Antibody substitutions against a DUF6922 domain protein

The DUF6922 domain-containing protein from the Patescibacteria group posed a problem of mixed chemistry: its largely helical site placed nonpolar side chains beside charged and polar ones, and an antibody Fv had to accommodate both. Whether binding rose or fell was predicted by computation, as were all structures, and nothing was checked by experiment.

Target sequence: MKFRQSLFWDTDPKHIDIQKNASYIIERMLNFGDEKDIAWMWKTYDKNSIKRVFNQSRSLLSSTKNLWAHIFNQLN

Starting Fv: VH: EVQLVESGGGLVQPGGSLRLSCAASGFDFEFSIMVWVRQAPGKGLEWVAFIIVLVGSTYYADTMKGRFTISRDNSKNTLYLQMNSLRAEDTAVYYCTRISLVRPSDIVWGQGTLVTVSS VL: DIQMTQSPSSLSASVGDRVTITCSASSSINNVYWYQQKPGKSPKPWIYRTSNLQSGVPSRFSGSGSGTDFTLTISSLQPEDFATYYCQHYNFSTYTFGQGTKVEIK

Computed backbone of the complex, before any changes:
Amino acid sequence: MKFRQSLFWDTDPKHIDIQKNASYIIERMLNFGDEKDIAWMWKTYDKNSIKRVFNQSRSLLSSTKNLWAHIFNQLN
Amino acid sequence: EVQLVESGGGLVQPGGSLRLSCAASGFDFEFSIMVWVRQAPGKGLEWVAFIIVLVGSTYYADTMKGRFTISRDNSKNTLYLQMNSLRAEDTAVYYCTRISLVRPSDIVWGQGTLVTVSS
Amino acid sequence: DIQMTQSPSSLSASVGDRVTITCSASSSINNVYWYQQKPGKSPKPWIYRTSNLQSGVPSRFSGSGSGTDFTLTISSLQPEDFATYYCQHYNFSTYTFGQGTKVEIK
Repeated sequence: MKFRQSLFWDTDPKHIDIQKNASYIIERMLNFGDEKDIAWMWKTYDKNSIKRVFNQSRSLLSSTKNLWAHIFNQLN
Repeated sequence: EVQLVESGGGLVQPGGSLRLSCAASGFDFEFSIMVWVRQAPGKGLEWVAFIIVLVGSTYYADTMKGRFTISRDNSKNTLYLQMNSLRAEDTAVYYCTRISLVRPSDIVWGQGTLVTVSS
Repeated sequence: DIQMTQSPSSLSASVGDRVTITCSASSSINNVYWYQQKPGKSPKPWIYRTSNLQSGVPSRFSGSGSGTDFTLTISSLQPEDFATYYCQHYNFSTYTFGQGTKVEIK
């Protein structure tokens, strides 16, 4: 996955580590990712990690919260 | 390139069954809300059912409860509608439509398939 | 299910007229979608999330509203605008259309 500056405007995308920076990546993609970004995130990280970031984040947009709260309520 | 193609419509007797299919291409099927909508001749649009493909949860209009089943096959990028115990009032054009789970401007409609329920 | 009621059910108007169509929801909703449909054709997405025009939709169209009351407005009606317009709402349990508003030439 090549991270673009337009999604990660507050850092150098070449220095983003998929494992070390997982919470940052997940939060950014939940709020601002396009369909391909979200699909990549969903395949890359386990669902419990994504859910944890969703529950702990203080910077999610209201539309993001509404969508993903519903998605996680439907997962077994 | 983005396309929905419905099939499986036709003439059927009251009490009969049909299975409609909607073949999807040009978008990520898994990140879709897939919807069946029908339109009786000279009438308005009426939703039948939808599925949130990512999680597989299904939802039905109150008037459709118990006779129709929405499903999908992710490996074929295909949406289905199983219609049982068909009645004359089910006569309609049945449309498949898609809304992106994450980008609400990404809405696609198929051309529709006609279901006629008549003796 | 949330009911969506459009008003009027039909209207006659002349080219150049300002046309307003209303859509009322039975309970508060966040957004509506609008579709244009011409006879024998599939509905076309027209306005998404209340006020955002789909690509290719002329700027004479606008959408607004909140809560239970939403509008589609055509500032100066053109010949190609004669169609039926549907409002629609979805959340993660319903996908409901209004009954439609037919806009006819006077």

Binder residues are marked HC (heavy chain) or LC (light chain), and unmarked residues belong to the target. Numbering is sequential along each chain. The template was the best design at each point.

Round 1 tested HC F31G/L54A/L101F. HC Phe31 had rested against Glu35, Ile38, Ala39 and Trp42, HC Leu54 against Trp42, and HC Leu101 against Leu67 and Ile71. Predicted binding was greatly reduced, and the antibody could not be placed reliably. Stripping nonpolar cover from Trp42 was a plausible cause, though crowding by HC Phe101 was also possible.

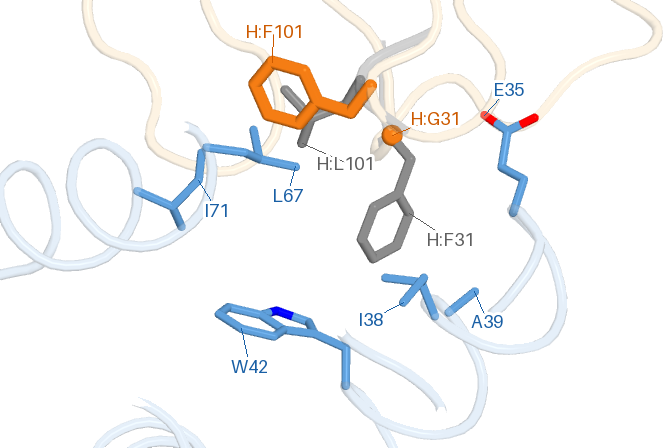
HC L101F and F31G are overlaid on the earlier pose near Glu35, Ile38, Ala39, Trp42, Leu67 and Ile71, with old side chains gray, new ones orange and target residues blue. Each close-up shows one of several predicted models, with close polar atoms joined by dashes; the discussion ignores those that don't recur across predictions.

Round 2 introduced HC D28N/Y59F, where the aspartate had contacted Glu35 and the tyrosine had hydrogen-bonded to His70. Predicted binding was essentially unchanged, so the starting Fv remained the template. Both new residues only grazed the target, and HC Val55 left Ile71, but HC Ser100 gained a hydrogen bond to Glu35 that may have offset the losses.

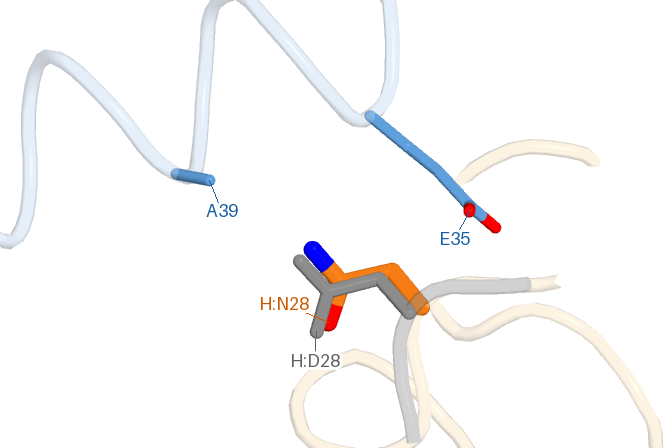
HC D28N is shown beside Glu35 and Ala39.

In round 3, HC D106Y replaced a CDR-H3 aspartate lying close to the similarly charged Glu35. This improved predicted binding and gave a new template. The tyrosine lay against Glu35, which also gained a hydrogen bond from HC Ser100. Relief of charge repulsion probably helped, perhaps along with the ring's added surface.

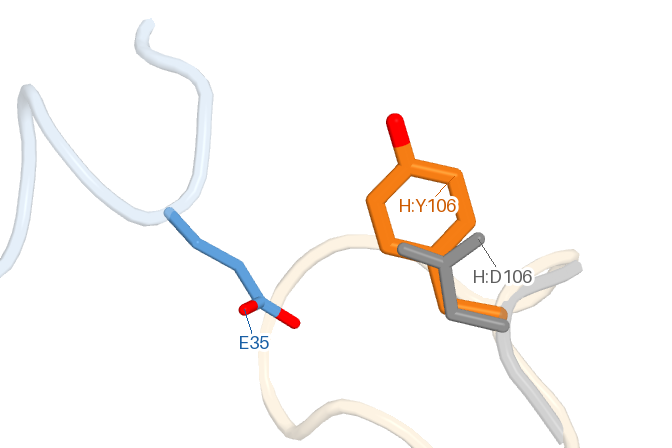
HC D106Y is shown with Glu35.

Round 4 combined HC S100K/V102F with LC N30Q. HC Ser100 had hydrogen-bonded to Glu35, HC Val102 had touched Glu35 and Ile38, and LC Asn30 had brushed Asn66. Predicted binding was sharply reduced. HC Phe102 reached Ile38, Leu67, Trp68 and Ile71, but HC Lys100 formed no salt bridge, HC Tyr106 left Glu35, and LC Gln30 held no contact. The extra nonpolar contacts apparently could not repay the disruption around Glu35.

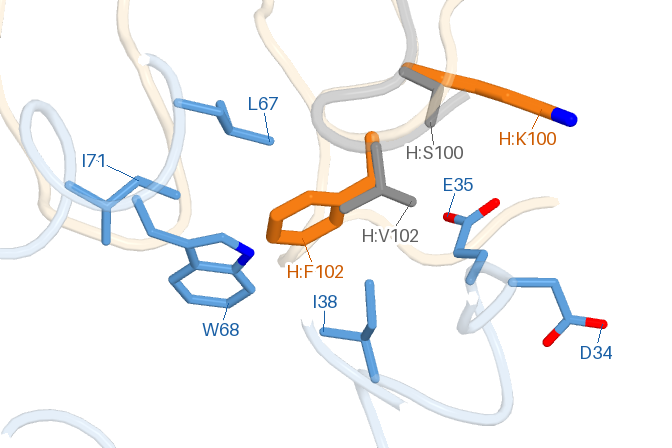
HC V102F and S100K appear with Asp34, Glu35, Ile38, Leu67, Trp68 and Ile71.

Round 5 made HC F31K/L54W. Both old residues had touched Trp42, and the phenylalanine also covered Ile38 and Ala39. The result was a large reduction in predicted binding, with no dependable model of the complex. Lysine probably suited this nonpolar patch poorly, and tryptophan may have been too bulky.

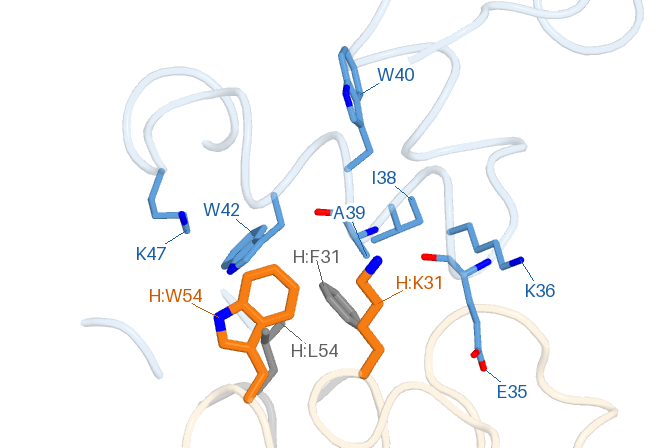
HC F31K/L54W is overlaid on the earlier pose near Glu35, Ile38, Ala39 and Trp42.

In round 6, HC D28Y/Y106S replaced an aspartate that skimmed Glu35 and Ala39 and the tyrosine resting on Glu35. Predicted binding stayed about the same, and the template was retained. HC Tyr28 lay across Glu35, Lys36 and Ala39, whereas HC Ser106 had no lasting contact. HC Leu54 also gained Ile71, while HC Val102 lost Ile38. Gains and losses may have cancelled.

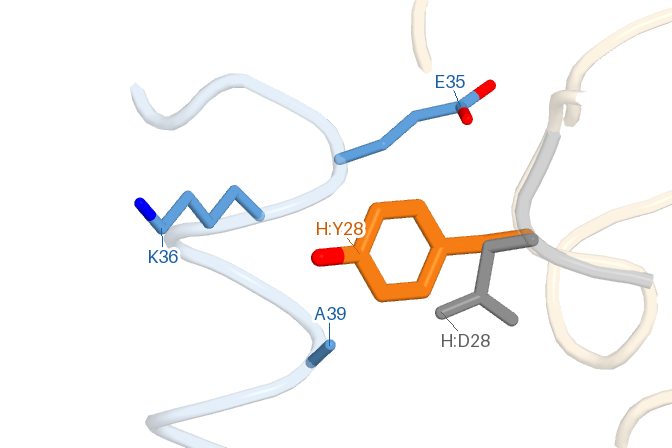
HC D28Y is shown with Glu35, Lys36 and Ala39.

Round 7 paired HC D28Y with LC F92L. The aspartate had lightly touched Glu35 and Ala39, and the phenylalanine had leaned on Leu67 and His70. Predicted binding improved, and both substitutions entered the template. HC Tyr28 again covered Glu35, Lys36 and Ala39, now with HC Tyr106 present. LC Leu92 kept the old contacts and added a backbone hydrogen bond to His70, while HC Leu54 reached Trp68. Either substitution, or both, could have supplied the gain.

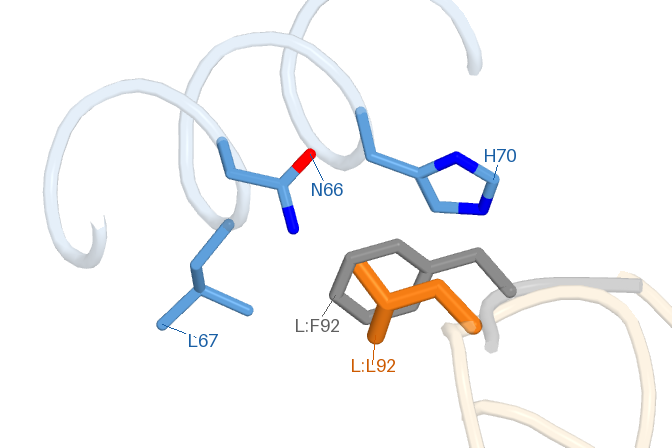
LC F92L appears beside Asn66, Leu67 and His70.

Round 8 tested LC S93T at a serine with no stable target contact. With predicted binding effectively unchanged, it was not kept. Threonine just reached His70, probably too lightly to matter.

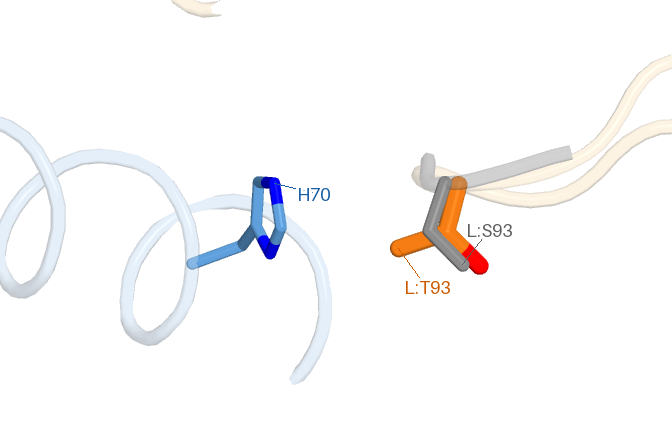
LC S93T is shown near His70.

Round 9 joined HC E30L/Y59K to LC L92G. HC Glu30 had grazed Trp42, while HC Tyr59 and LC Leu92 had both hydrogen-bonded to His70, the leucine also covering Leu67. Predicted binding was much reduced. Neither new HC residue held the target, and LC Gly92 scarcely met His70. Other contacts with Leu67, Trp68 and Gln74 disappeared, although HC Ile52 settled against Ile71. Losing the hold on His70 was a likely contributor.

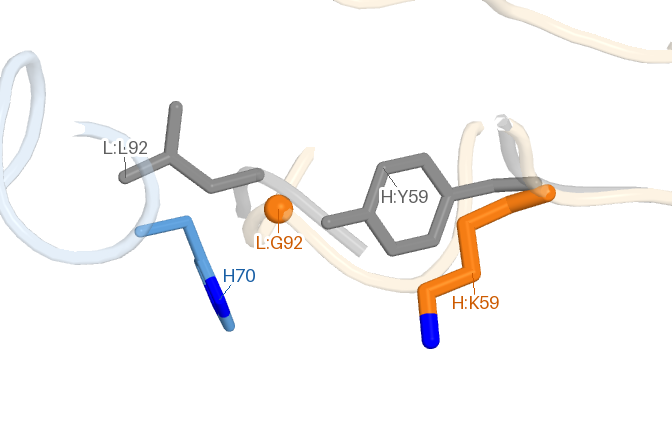
LC L92G and HC Y59K appear near His70, with the old binder overlaid on the new pose.

Round 10 made HC Y28P/F31H/L54N. The tyrosine had contacted Glu35, Lys36 and Ala39, the phenylalanine Ile38, Ala39 and Trp42, and the leucine Trp42 and Trp68. Predicted binding was severely reduced, and no trustworthy binding geometry emerged. The more polar residues probably matched the Trp42 patch badly, and proline may have distorted CDR-H1.

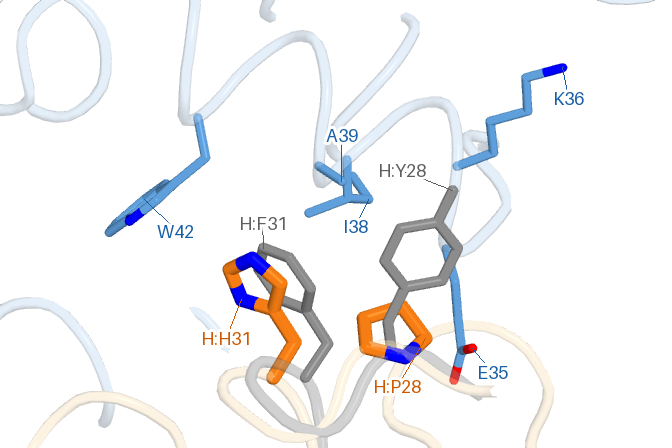
HC F31H and Y28P are overlaid on the earlier pose near Glu35, Lys36, Ile38, Ala39 and Trp42.

Round 11 combined HC S57E/V102A with LC L92Y. The serine had touched Gln74, the valine Glu35 and Ile38, and the leucine Leu67 and His70. A large reduction in predicted binding followed. HC Glu57 hydrogen-bonded to His70 and Gln74, and LC Tyr92 preserved the leucine's contacts, but HC Ala102 fell short of Ile38 and HC Leu101 lost Ile71. Poorer CDR-H3 packing may have outweighed the new hydrogen bonds.

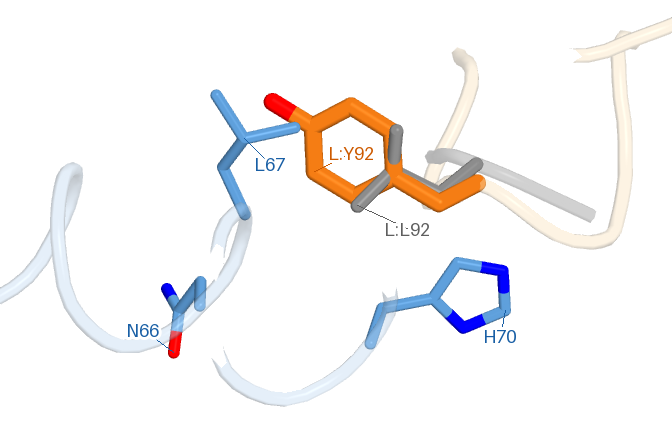
LC L92Y is shown with Asn66, Leu67 and His70.

In round 12, HC I52Y enlarged a CDR-H2 residue that had only brushed His70 and Ile71. Predicted binding was reduced. The tyrosine made fuller contact with both, so the contacts did not explain the result.

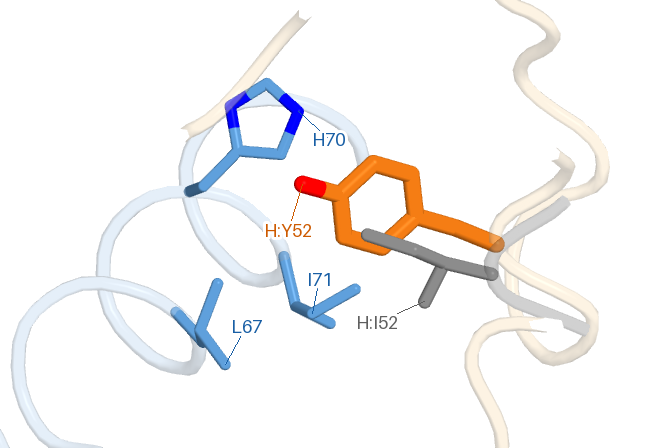
HC I52Y appears beside Leu67, His70 and Ile71.

Round 13 tested HC V55T/S105E with LC I29V. Of the old residues, only HC Val55 had steadily touched the target, at Ile71, Gln74 and Leu75. Predicted binding was improved, and all three were carried forward. HC Thr55, similar in shape to valine, kept those contacts and hydrogen-bonded to Gln74, as HC Ser57 and HC Tyr59 now did too. HC Arg103 gained a salt bridge to Asp34. These polar links plausibly helped. HC Glu105 and LC Val29 made no steady contact but may have acted indirectly.

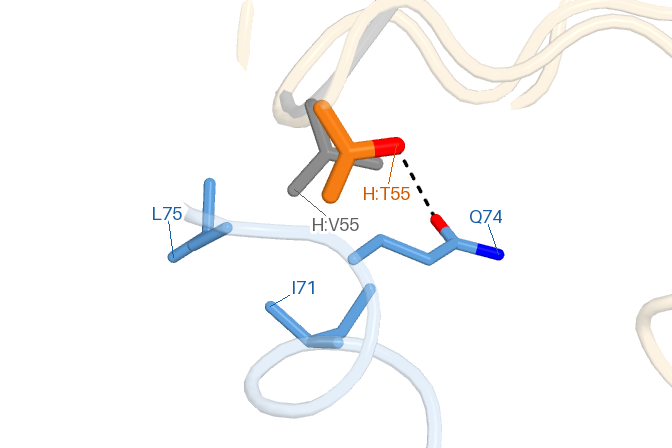
HC V55T is shown with Ile71, Gln74 and Leu75.

Round 14 introduced HC Y28R/Y106S. HC Tyr28 had covered Glu35, Lys36 and Ala39, while HC Tyr106 had rested on Asp34 and Glu35 and hydrogen-bonded to Asp34. Predicted binding was greatly reduced, leaving the antibody's placement uncertain. Arginine near Lys36 may have been repelled. Unlike round 6, this round also left neither tyrosine in place.

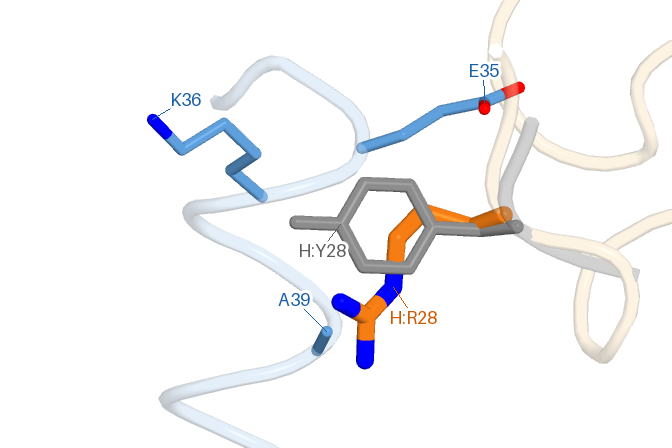
HC Y28R appears near Glu35, Lys36 and Ala39.

Round 15 made HC I52V/R103A. The isoleucine had skimmed His70, Ile71 and Gln74, and the arginine had bridged to Asp34 and hydrogen-bonded to the Phe32 backbone. The pair strongly reduced predicted binding. HC Val52 only grazed Ile71 and HC Ala103 only grazed Glu35, while HC Tyr106 lost both Asp34 and Glu35. Removing the arginine was the likelier cause, though it was not tested alone.

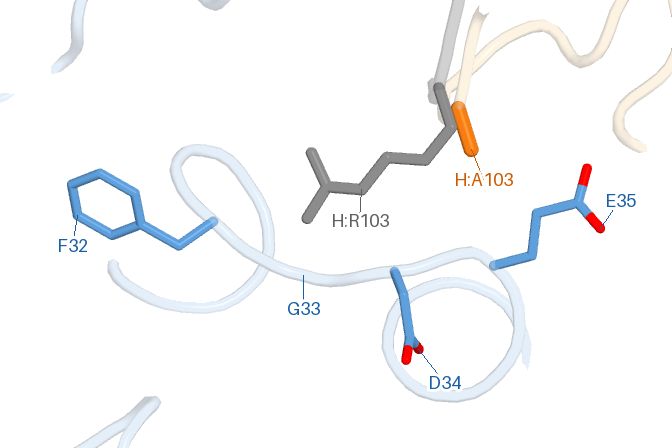
HC R103A is shown with Phe32, Gly33, Asp34 and Glu35.

The best design was the round 13 template, carrying HC D28Y/V55T/S105E/D106Y and LC I29V/F92L. Its predicted binding was greatly improved over the start, and its interface was modelled with confidence.

Final Fv: VH: EVQLVESGGGLVQPGGSLRLSCAASGFYFEFSIMVWVRQAPGKGLEWVAFIIVLTGSTYYADTMKGRFTISRDNSKNTLYLQMNSLRAEDTAVYYCTRISLVRPEYIVWGQGTLVTVSS VL: DIQMTQSPSSLSASVGDRVTITCSASSSVNNVYWYQQKPGKSPKPWIYRTSNLQSGVPSRFSGSGSGTDFTLTISSLQPEDFATYYCQHYNLSTYTFGQGTKVEIK

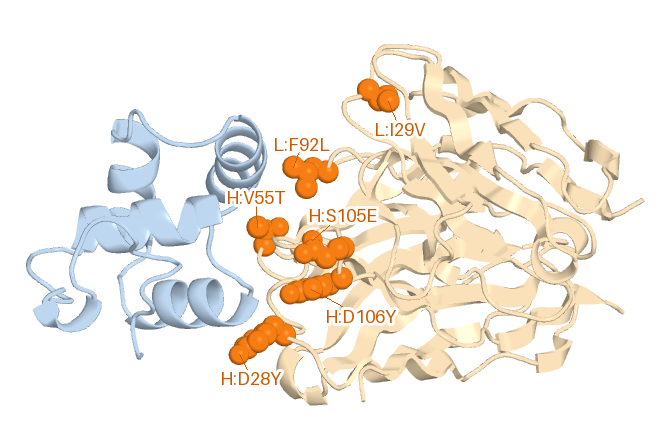
The final complex shows the target in pale blue and the binder in pale orange, with side chains that differ from the start as orange spheres.

Overall, the predictions favored nonpolar cover for the target's hydrophobic residues: HC Phe31 and HC Leu54 at Trp42, HC Val102 at Ile38, and HC Leu101 and LC Leu92 at Leu67. Around acidic Asp34 and Glu35, they favored salt bridges from HC Arg98 and HC Arg103, a hydroxyl from HC Ser100, and neutral rings from HC Tyr28 and HC Tyr106. His70 and Gln74 were best served by hydrogen bonds from HC Thr55, HC Ser57, HC Tyr59 and the LC Leu92 backbone. The predictions disfavored aspartate at HC 106, tyrosine at HC 52, and combinations that put tiny or polar residues at HC 31, resized HC Val102, stripped His70 of its partners, or removed HC Arg103 or both tyrosines near Glu35. Most of these preferences came from grouped substitutions, and only HC D106Y improved predicted binding when tested alone.